Biochemist: The target is a hydrolase from Bacillales.

Target sequence: MKEISAGGVVYRRNGDALELLMIEDRYSKWTLAKGKKEPGETDEETALREIEEETGVRGRIIAKLETVHYRYFHPKHGDVDKEVHYYLVEARSDDVTPQLSEITKAVWLPVNKAWQLQKEEGYDNNRSVIWKALNRLGVQPS

Starting minibinder sequence: GLSEEELMQRLKEDVQDYVYEQLSKKTKDKEIAYFMFEKTEQLVNLVFSKYESVEELYNDKLPEILEAIIERVEELVEKEFQ

Predicted complex (target, then binder):
């Protein structure tokens, strides 16, 4: 069984500050907006649609960051192959409207805070994605 | 739209998959994975039977409930498979 999703690290510039859009999911984990690909979509279209649906933020694709794979055994479905295509996304709007059926919060955070939050309260497989985004943006978190 | 019963069933299925996925990362043994899946389903069904709405589950109780289920399944695995 194979499931394809897409999402991204969304950034904005607020004066001299660089901020990332972080979401808290319904399991109290801090993560990135993403969701399942629909028939007829490209991975980039999926990423932008899911970011806007979950957070209200419209964005523009800047670069591909990473494809994250997970595989596990499910007694009813056999081997489950999940993959998420992650992009670096420039925000084209600032207002946040969290989709509360999927997530509990969506907030803009300074990059150092976002990095720390990911390490402490996020999913392990998102860590490299955010690191690659920061490298592409020319920032080393302290 | 969806009835409250349908919303609860969808959330239950999502929660079962989430909890099982967290547990299954800790083993490559299919017998243990099958045991984890069955116990997750049983415990999630039991817990969900105590609530009448999705809103009750979301009132800051769901993450704590899921942590308790994960710990209980891990305990049951230890007892079964030592």
């Amino acid at each position: 069984m194979k499931e394809i999703s897409a999402g991204g690290v969304v950034y904005r510039r607020n004066g001299d500050a660089l901020e990332l859009l972080m979401i808290e999911d319904r399991y109290s984990k801090w993560t990135l907006a993403k969701g399942k690909k629909e028939p007829g979509e490209t991975d980039e279209e999926t990423a932008l649609r899911e970011i806007e649906e979950e957070t209200g933020v419209r964005g523009r694709i800047i670069a591909k960051l990473e494809t994250v794979h997970y595989r596990y055994f499910h007694p009813k479905h056999g081997d489950v192959d999940k993959e998420v295509h992650y992009y670096l996304v420039e925000a084209r709007s600032d207002d946040v409207t969290p989709q509360l059926s999927e997530i509990t919060k969506a907030v803009w955070l300074p990059v150092n805070k976002a990095w720390q939050l990911q390490k402490e309260e996020g999913y392990d497989n998102n860590r490299s994605v955010i690191w690659k985004a920061l490298n592409r943006l020319g920032v080393q978190p302290s | 739209g969806l009835s409250e019963e349908e919303l609860m069933q969808r959330l239950k299925e999502d929660v079962q998959d989430y909890v099982y996925e967290q547990l299954s990362k800790k083993t490559k043994d299919k017998e243990i994975a099958y045991f984890m899946f069955e116990k997750t389903e049983q415990l999630v069904n039991l817990v969900f039977s105590k609530y009448e709405s999705v809103e009750e589950l979301y009132n800051d109780k769901l993450p704590e409930i899921l942590e308790a289920i994960i710990e209980r399944v891990e305990e049951l695995v230890e007892k079964e498979f030592q």

Structural biologist: All the structures and outcomes we discuss are computed predictions, with no binding measurements behind them.

Biochemist: What does Pro63Gln do in the binder's third helix?

Structural biologist: Predicted affinity is about the same. Pro63 rests against the target's Tyr27 and Ser28, whereas glutamine keeps only the Ser28 contact. That touch on Tyr27 seems to matter little here, and we stay with the starting design.

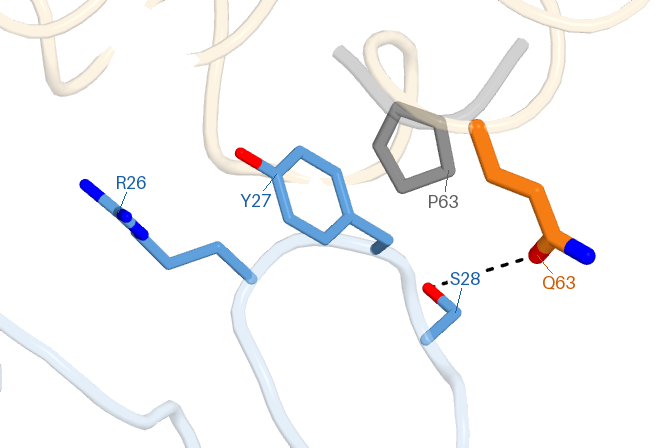
Pro63Gln beside target Arg26, Tyr27 and Ser28, with the old side chain gray, the new one orange and target residues blue. Only one of the repeated predictions is pictured each time, with dashes for its possible hydrogen bonds; the text counts only contacts that most of the models share.

Biochemist: What about Asn59Pro, in a binder loop?

Structural biologist: This variant is predicted to bind better and becomes the best design so far. Asn59 has no persistent target contact, and proline only grazes the target's Thr104. However, the neighboring binder residue Tyr58 now meets Thr104 and hydrogen bonds to the backbone of target Leu100. Proline restricts backbone motion, so it may help by positioning its neighbor.

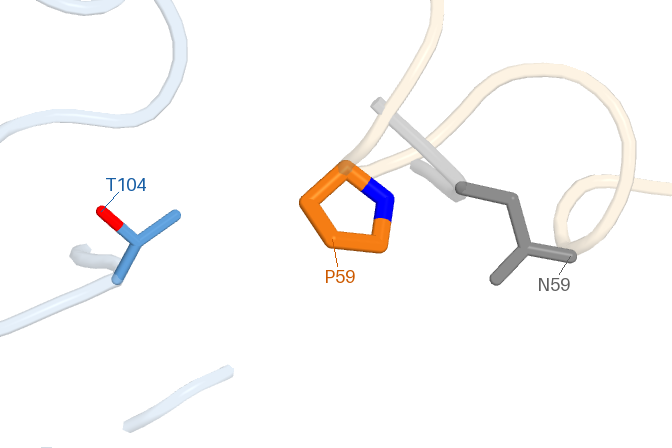
Asn59Pro with target Thr104.

Biochemist: Next door, Asp60Lys reverses a charge. What happens?

Structural biologist: The calculation is essentially indifferent. Neither side chain at this loop position engages the target consistently, which may explain why the charge makes little difference. Asp60 stays.

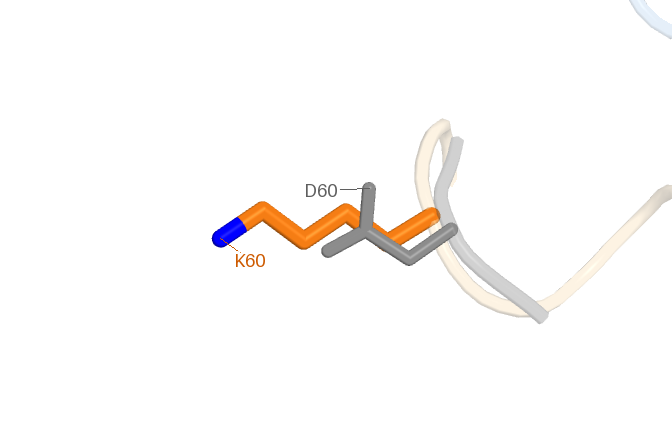
Asp60Lys, with no target residue near enough to draw.

Biochemist: And Ser53Glu, also in a binder loop?

Structural biologist: Predicted affinity hardly moves. Serine makes no lasting contact with the target, and the longer, negatively charged glutamate finds no partner there either, so we keep Ser53.

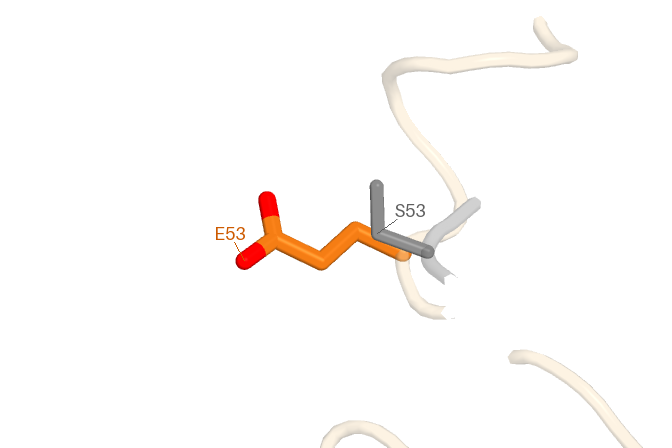
Ser53Glu, with no target residue within drawing range.

Biochemist: How does the binder fare with Tyr20Phe in the first helix, together with Asp29Ser in a loop?

Structural biologist: It is predicted to bind about as well as the best design so far, and neither substitution is kept. Tyr20 lies against target Tyr72, Phe73, His74 and Pro75, and hydrogen bonds to the Phe73 backbone. Phenylalanine preserves the packing but lacks the hydroxyl for that bond. Position 29 has no stable target contact either way. The ring may matter more than its hydroxyl, though the pairing obscures each substitution's own effect.

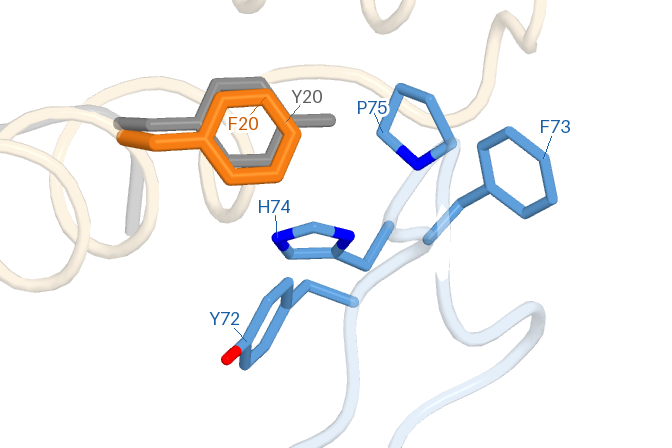
Tyr20Phe with target Tyr72, Phe73, His74 and Pro75.

Biochemist: What does Lys30Met do in the second helix?

Structural biologist: It is expected neither to help nor to hurt. Both side chains lean on the target's Phe73. Methionine resembles the long nonpolar stem of lysine, suggesting that this contact does not need the positive charge. Lys30 remains.

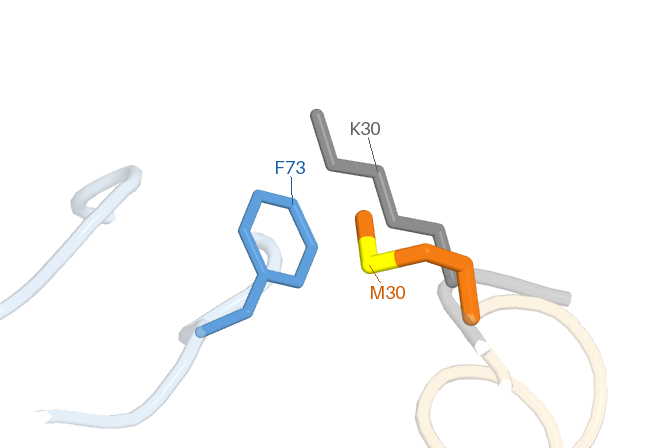
Lys30Met beside target Phe73.

Biochemist: Suppose we combine Ser24Ala in the first helix with Phe37Tyr in the second.

Structural biologist: Predicted affinity rises, and both enter the best design so far. Alanine keeps serine's contact with target Tyr72 while shedding a polar hydroxyl. Tyr37 keeps phenylalanine's contacts with target His74 and Pro75 but loses the one with Lys76. The binder's Ala33 also comes against target Phe73. The helices may fit this aromatic patch more snugly, but I cannot credit either substitution alone.

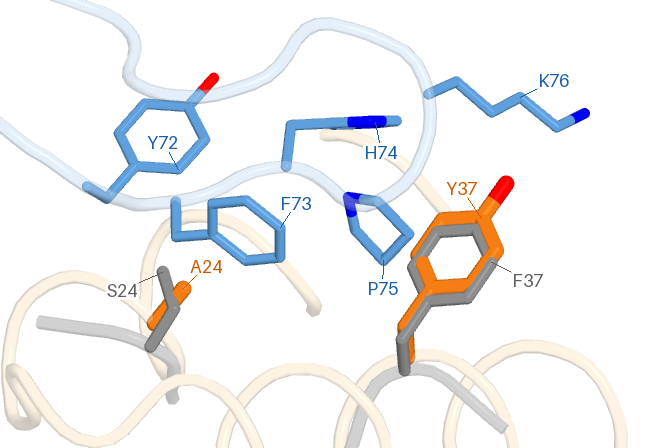
Phe37Tyr and Ser24Ala with target Tyr72, Phe73, His74, Pro75 and Lys76.

Biochemist: On that background, what about Tyr20Phe by itself?

Structural biologist: It is favored by the calculation and carried forward. Phe20 still touches target Tyr72, His74 and Pro75, but gives up both the packing and the hydrogen bond with Phe73. Meanwhile, binder Tyr37 gains contact with target Lys76. Removing the hydroxyl may let the binder's rings settle differently. The earlier, neutral variant included Asp29Ser and lacked Ala24 and Tyr37, so the benefit appears to depend on context.

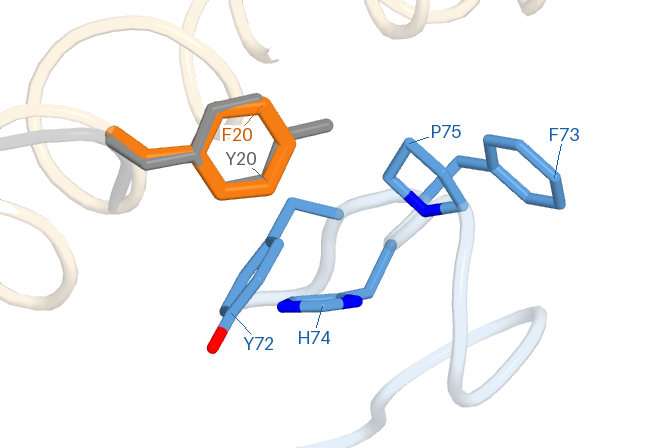
Tyr20Phe alongside target Tyr72, Phe73, His74 and Pro75.

Biochemist: Back in the second helix, how does Lys30Asp fare?

Structural biologist: Predicted affinity falls, so Lys30 stays. Aspartate still touches target Phe73, but binder Tyr37 loses its contact with target Lys76. Since methionine is tolerated, losing the positive charge is unlikely to be the cause. A short, negatively charged side chain is probably a poorer neighbor for that aromatic ring.

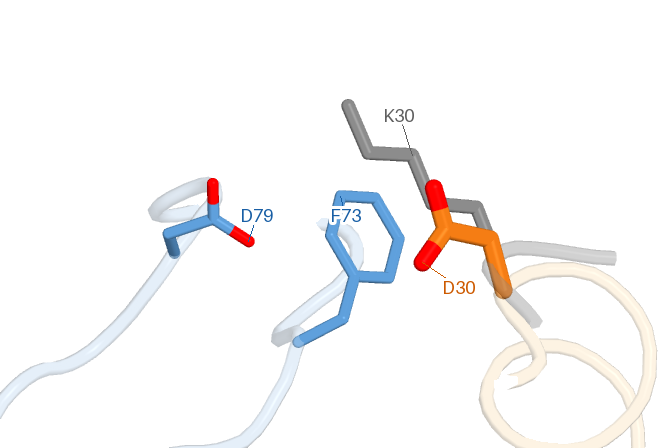
Lys30Asp with target Phe73 and Asp79.

Biochemist: And Lys79Glu, in the binder's third helix?

Structural biologist: There is no appreciable change in predicted affinity. Neither residue holds a contact with the target. The hydrogen bond from binder Tyr58 to the backbone of target Leu100, which comes and goes among these models, appears without evident benefit. We retain Lys79.

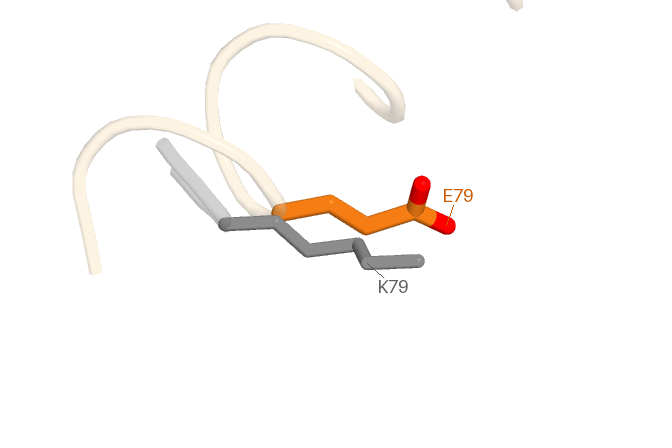
Lys79Glu, with no target residue close enough to show.

Biochemist: What happens with Tyr18Ile in the first helix?

Structural biologist: That variant is predicted to bind far worse and is set aside. Tyr18 nestles against target Tyr27 and Tyr123 and hydrogen bonds to Tyr123. Isoleucine reaches only Tyr27. Binder Asp14 also shifts its packing from target Arg26 to Tyr27, where it gains a hydrogen bond. That apparently cannot replace the reach, flat ring and hydroxyl of tyrosine.

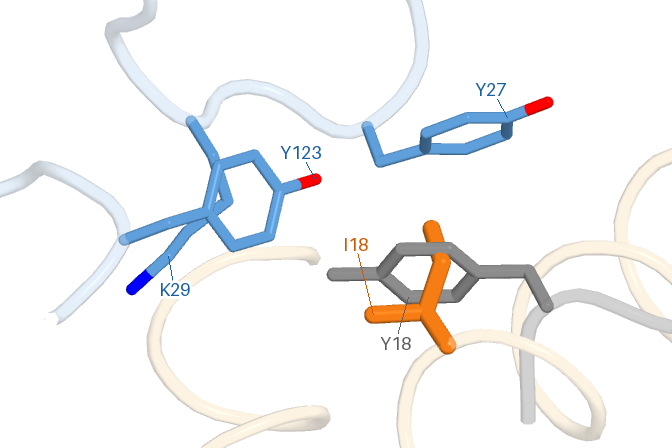
Tyr18Ile with target Tyr27, Lys29 and Tyr123.

Biochemist: Further along that helix, what does Lys25Thr do?

Structural biologist: It is expected to help, and this becomes the best design so far. Lysine lies against target Tyr70, whereas threonine meets Tyr72. Binder Glu21 loses its hydrogen bond to Tyr70 and its packing with Tyr70 and target Lys82, though the salt bridge to Lys82 survives. A compact side chain may suit Tyr72, but the contacts alone do not explain the gain.

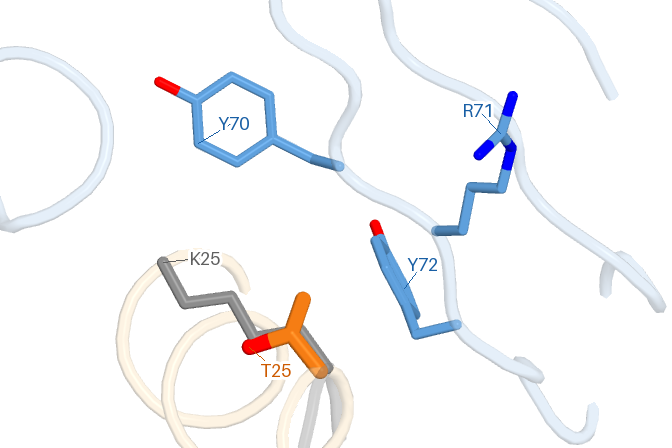
Lys25Thr beside target Tyr70, Arg71 and Tyr72.

Biochemist: What about a polar substitution in the same helix, Tyr18Asn?

Structural biologist: Predicted affinity is much lower, so Tyr18 is kept. Asparagine touches target Tyr27 but loses both the packing and the hydrogen bond with Tyr123. Binder Val15 gains contact with Tyr27, and binder Tyr58 bonds to the target's Leu100 backbone, without making up the loss. Like isoleucine, asparagine seems too short to span the target's tyrosines.

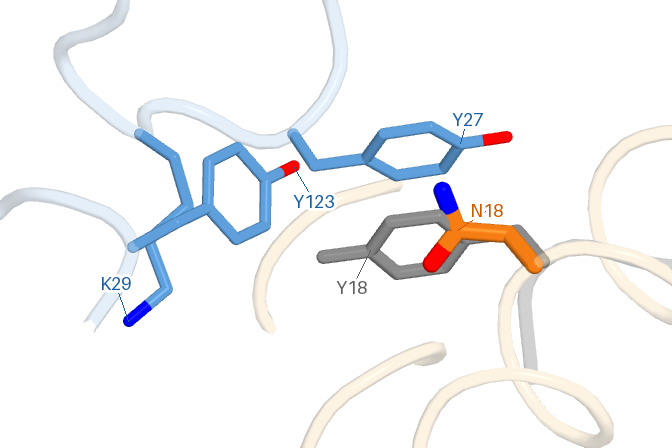
Tyr18Asn with target Tyr27, Lys29 and Tyr123.

Biochemist: How does Glu52Ser, in a binder loop, compare?

Structural biologist: It leaves predicted affinity roughly level. Neither glutamate nor serine settles against the target, so removing the charge has no obvious interaction to disturb. Glu52 stays.

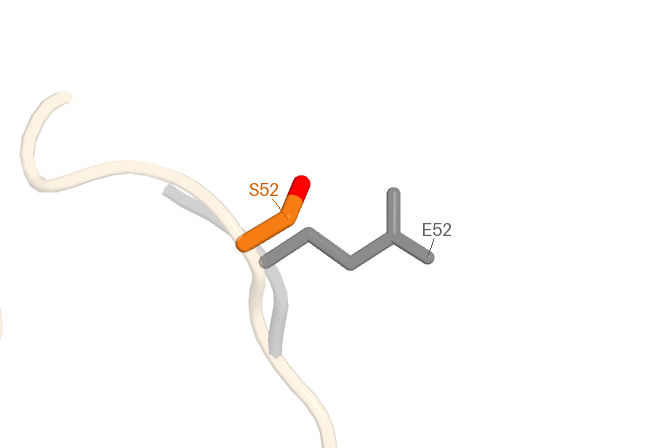
Glu52Ser, with no target residue near enough to appear.

Biochemist: And Phe20Ile in the first helix?

Structural biologist: It is disfavored by the calculation, and we keep Phe20. Isoleucine maintains contact with target Tyr72 and His74 but misses Pro75, while binder Ala33 parts from target Phe73. New hydrogen bonds link binder Asp17 to target His74 and His77, and binder Glu21 to target Tyr70, yet do not compensate. Tyrosine and phenylalanine both reach Pro75, suggesting that this site needs a broad ring as well as nonpolar character.

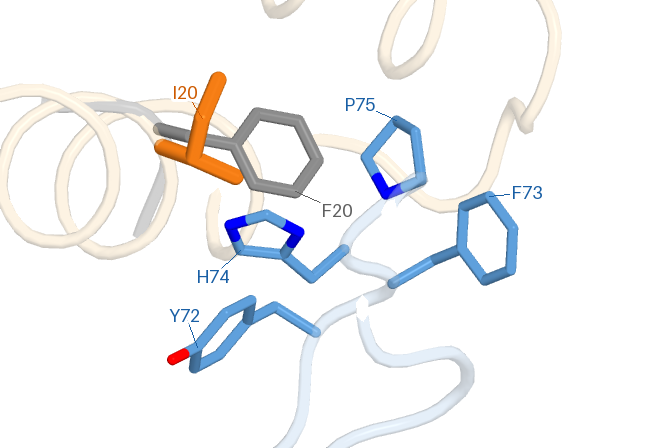
Phe20Ile with target Tyr72, Phe73, His74 and Pro75.

Biochemist: The adjacent Glu21Asp shortens a side chain and keeps its charge. What is the result?

Structural biologist: It is expected to hurt, so Glu21 remains. Both residues touch target Tyr72 and form a salt bridge with target Lys82, and aspartate even adds a hydrogen bond to Tyr72. However, binder Ala33 loses contact with target Phe73. Reaching the same partners with a shorter side chain may pull the binder out of its preferred fit, though that is only an inference.

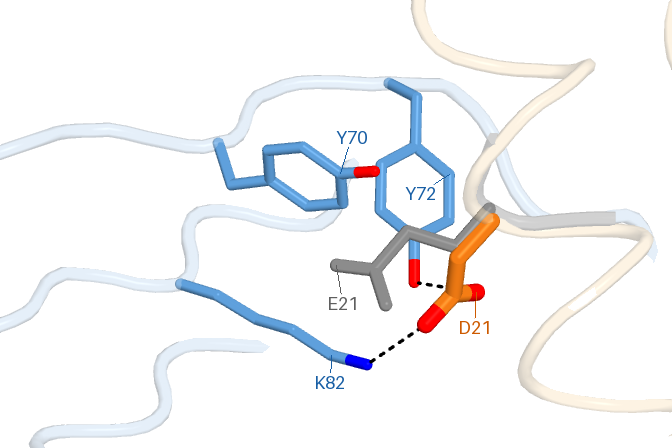
Glu21Asp with target Tyr70, Tyr72 and Lys82.

Biochemist: What does Tyr18Ile do now that the binder carries Thr25?

Structural biologist: Predicted affinity again falls sharply, and Tyr18 stays. Isoleucine keeps contact with target Tyr27 but loses the packing and hydrogen bond with Tyr123. Binder Pro63 also loses Tyr27. Binder Asp14 gains packing and a hydrogen bond with Tyr27, and binder Glu21 meets target Tyr70, without rescuing the variant. Every replacement at position 18 loses Tyr123, making that the likeliest cause.

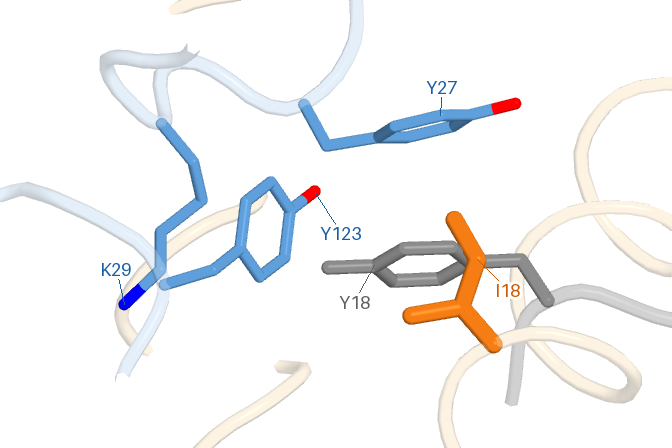
Tyr18Ile alongside target Tyr27, Lys29 and Tyr123.

Biochemist: Which design is best overall?

Structural biologist: The one carrying Tyr20Phe, Ser24Ala, Lys25Thr, Phe37Tyr and Asn59Pro. It is predicted to bind far better than the starting design, and its interface is modelled with confidence.

Final sequence: GLSEEELMQRLKEDVQDYVFEQLATKTKDKEIAYFMYEKTEQLVNLVFSKYESVEELYPDKLPEILEAIIERVEELVEKEFQ

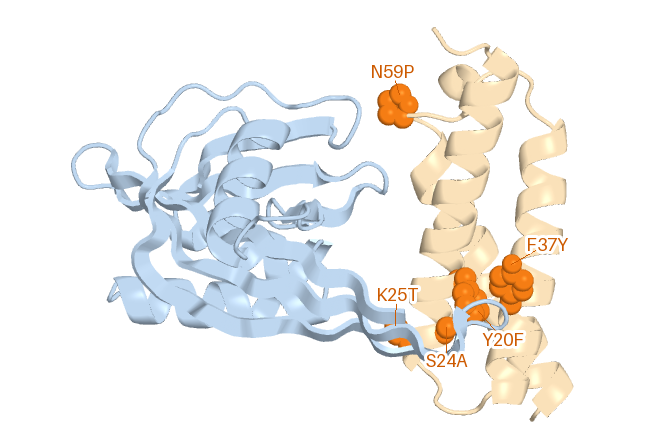
The final complex, with the target pale blue, the binder pale orange and side chains that differ from the start as orange spheres.

Biochemist: So what does this target want from a binder?

Structural biologist: The predictions favor aromatic side chains on two patches. At one, binder Tyr18 spans target Tyr27 and Tyr123 and hydrogen bonds to the latter. Binder Leu62, Pro63 and Leu66 also gather around Tyr27, while binder Asp14 pairs with target Arg26.

At the other, target Tyr72 through Lys76 is covered by binder Phe20, Tyr34 and Tyr37, with compact Ala24, Thr25 and Ala33 alongside. Ala24 and Tyr37 are supported only as a pair. The calculations also favor glutamate at binder position 21 to reach target Lys82, a long nonpolar stem at 30 against target Phe73, and proline at 59, perhaps to position binder Tyr58.

They disfavor isoleucine or asparagine at binder position 18 most strongly, followed by isoleucine at 20 and aspartate at 21 or 30. Charge changes away from the interface make little predicted difference, and extra hydrogen bonds should not be expected to repay lost packing against this target's rings.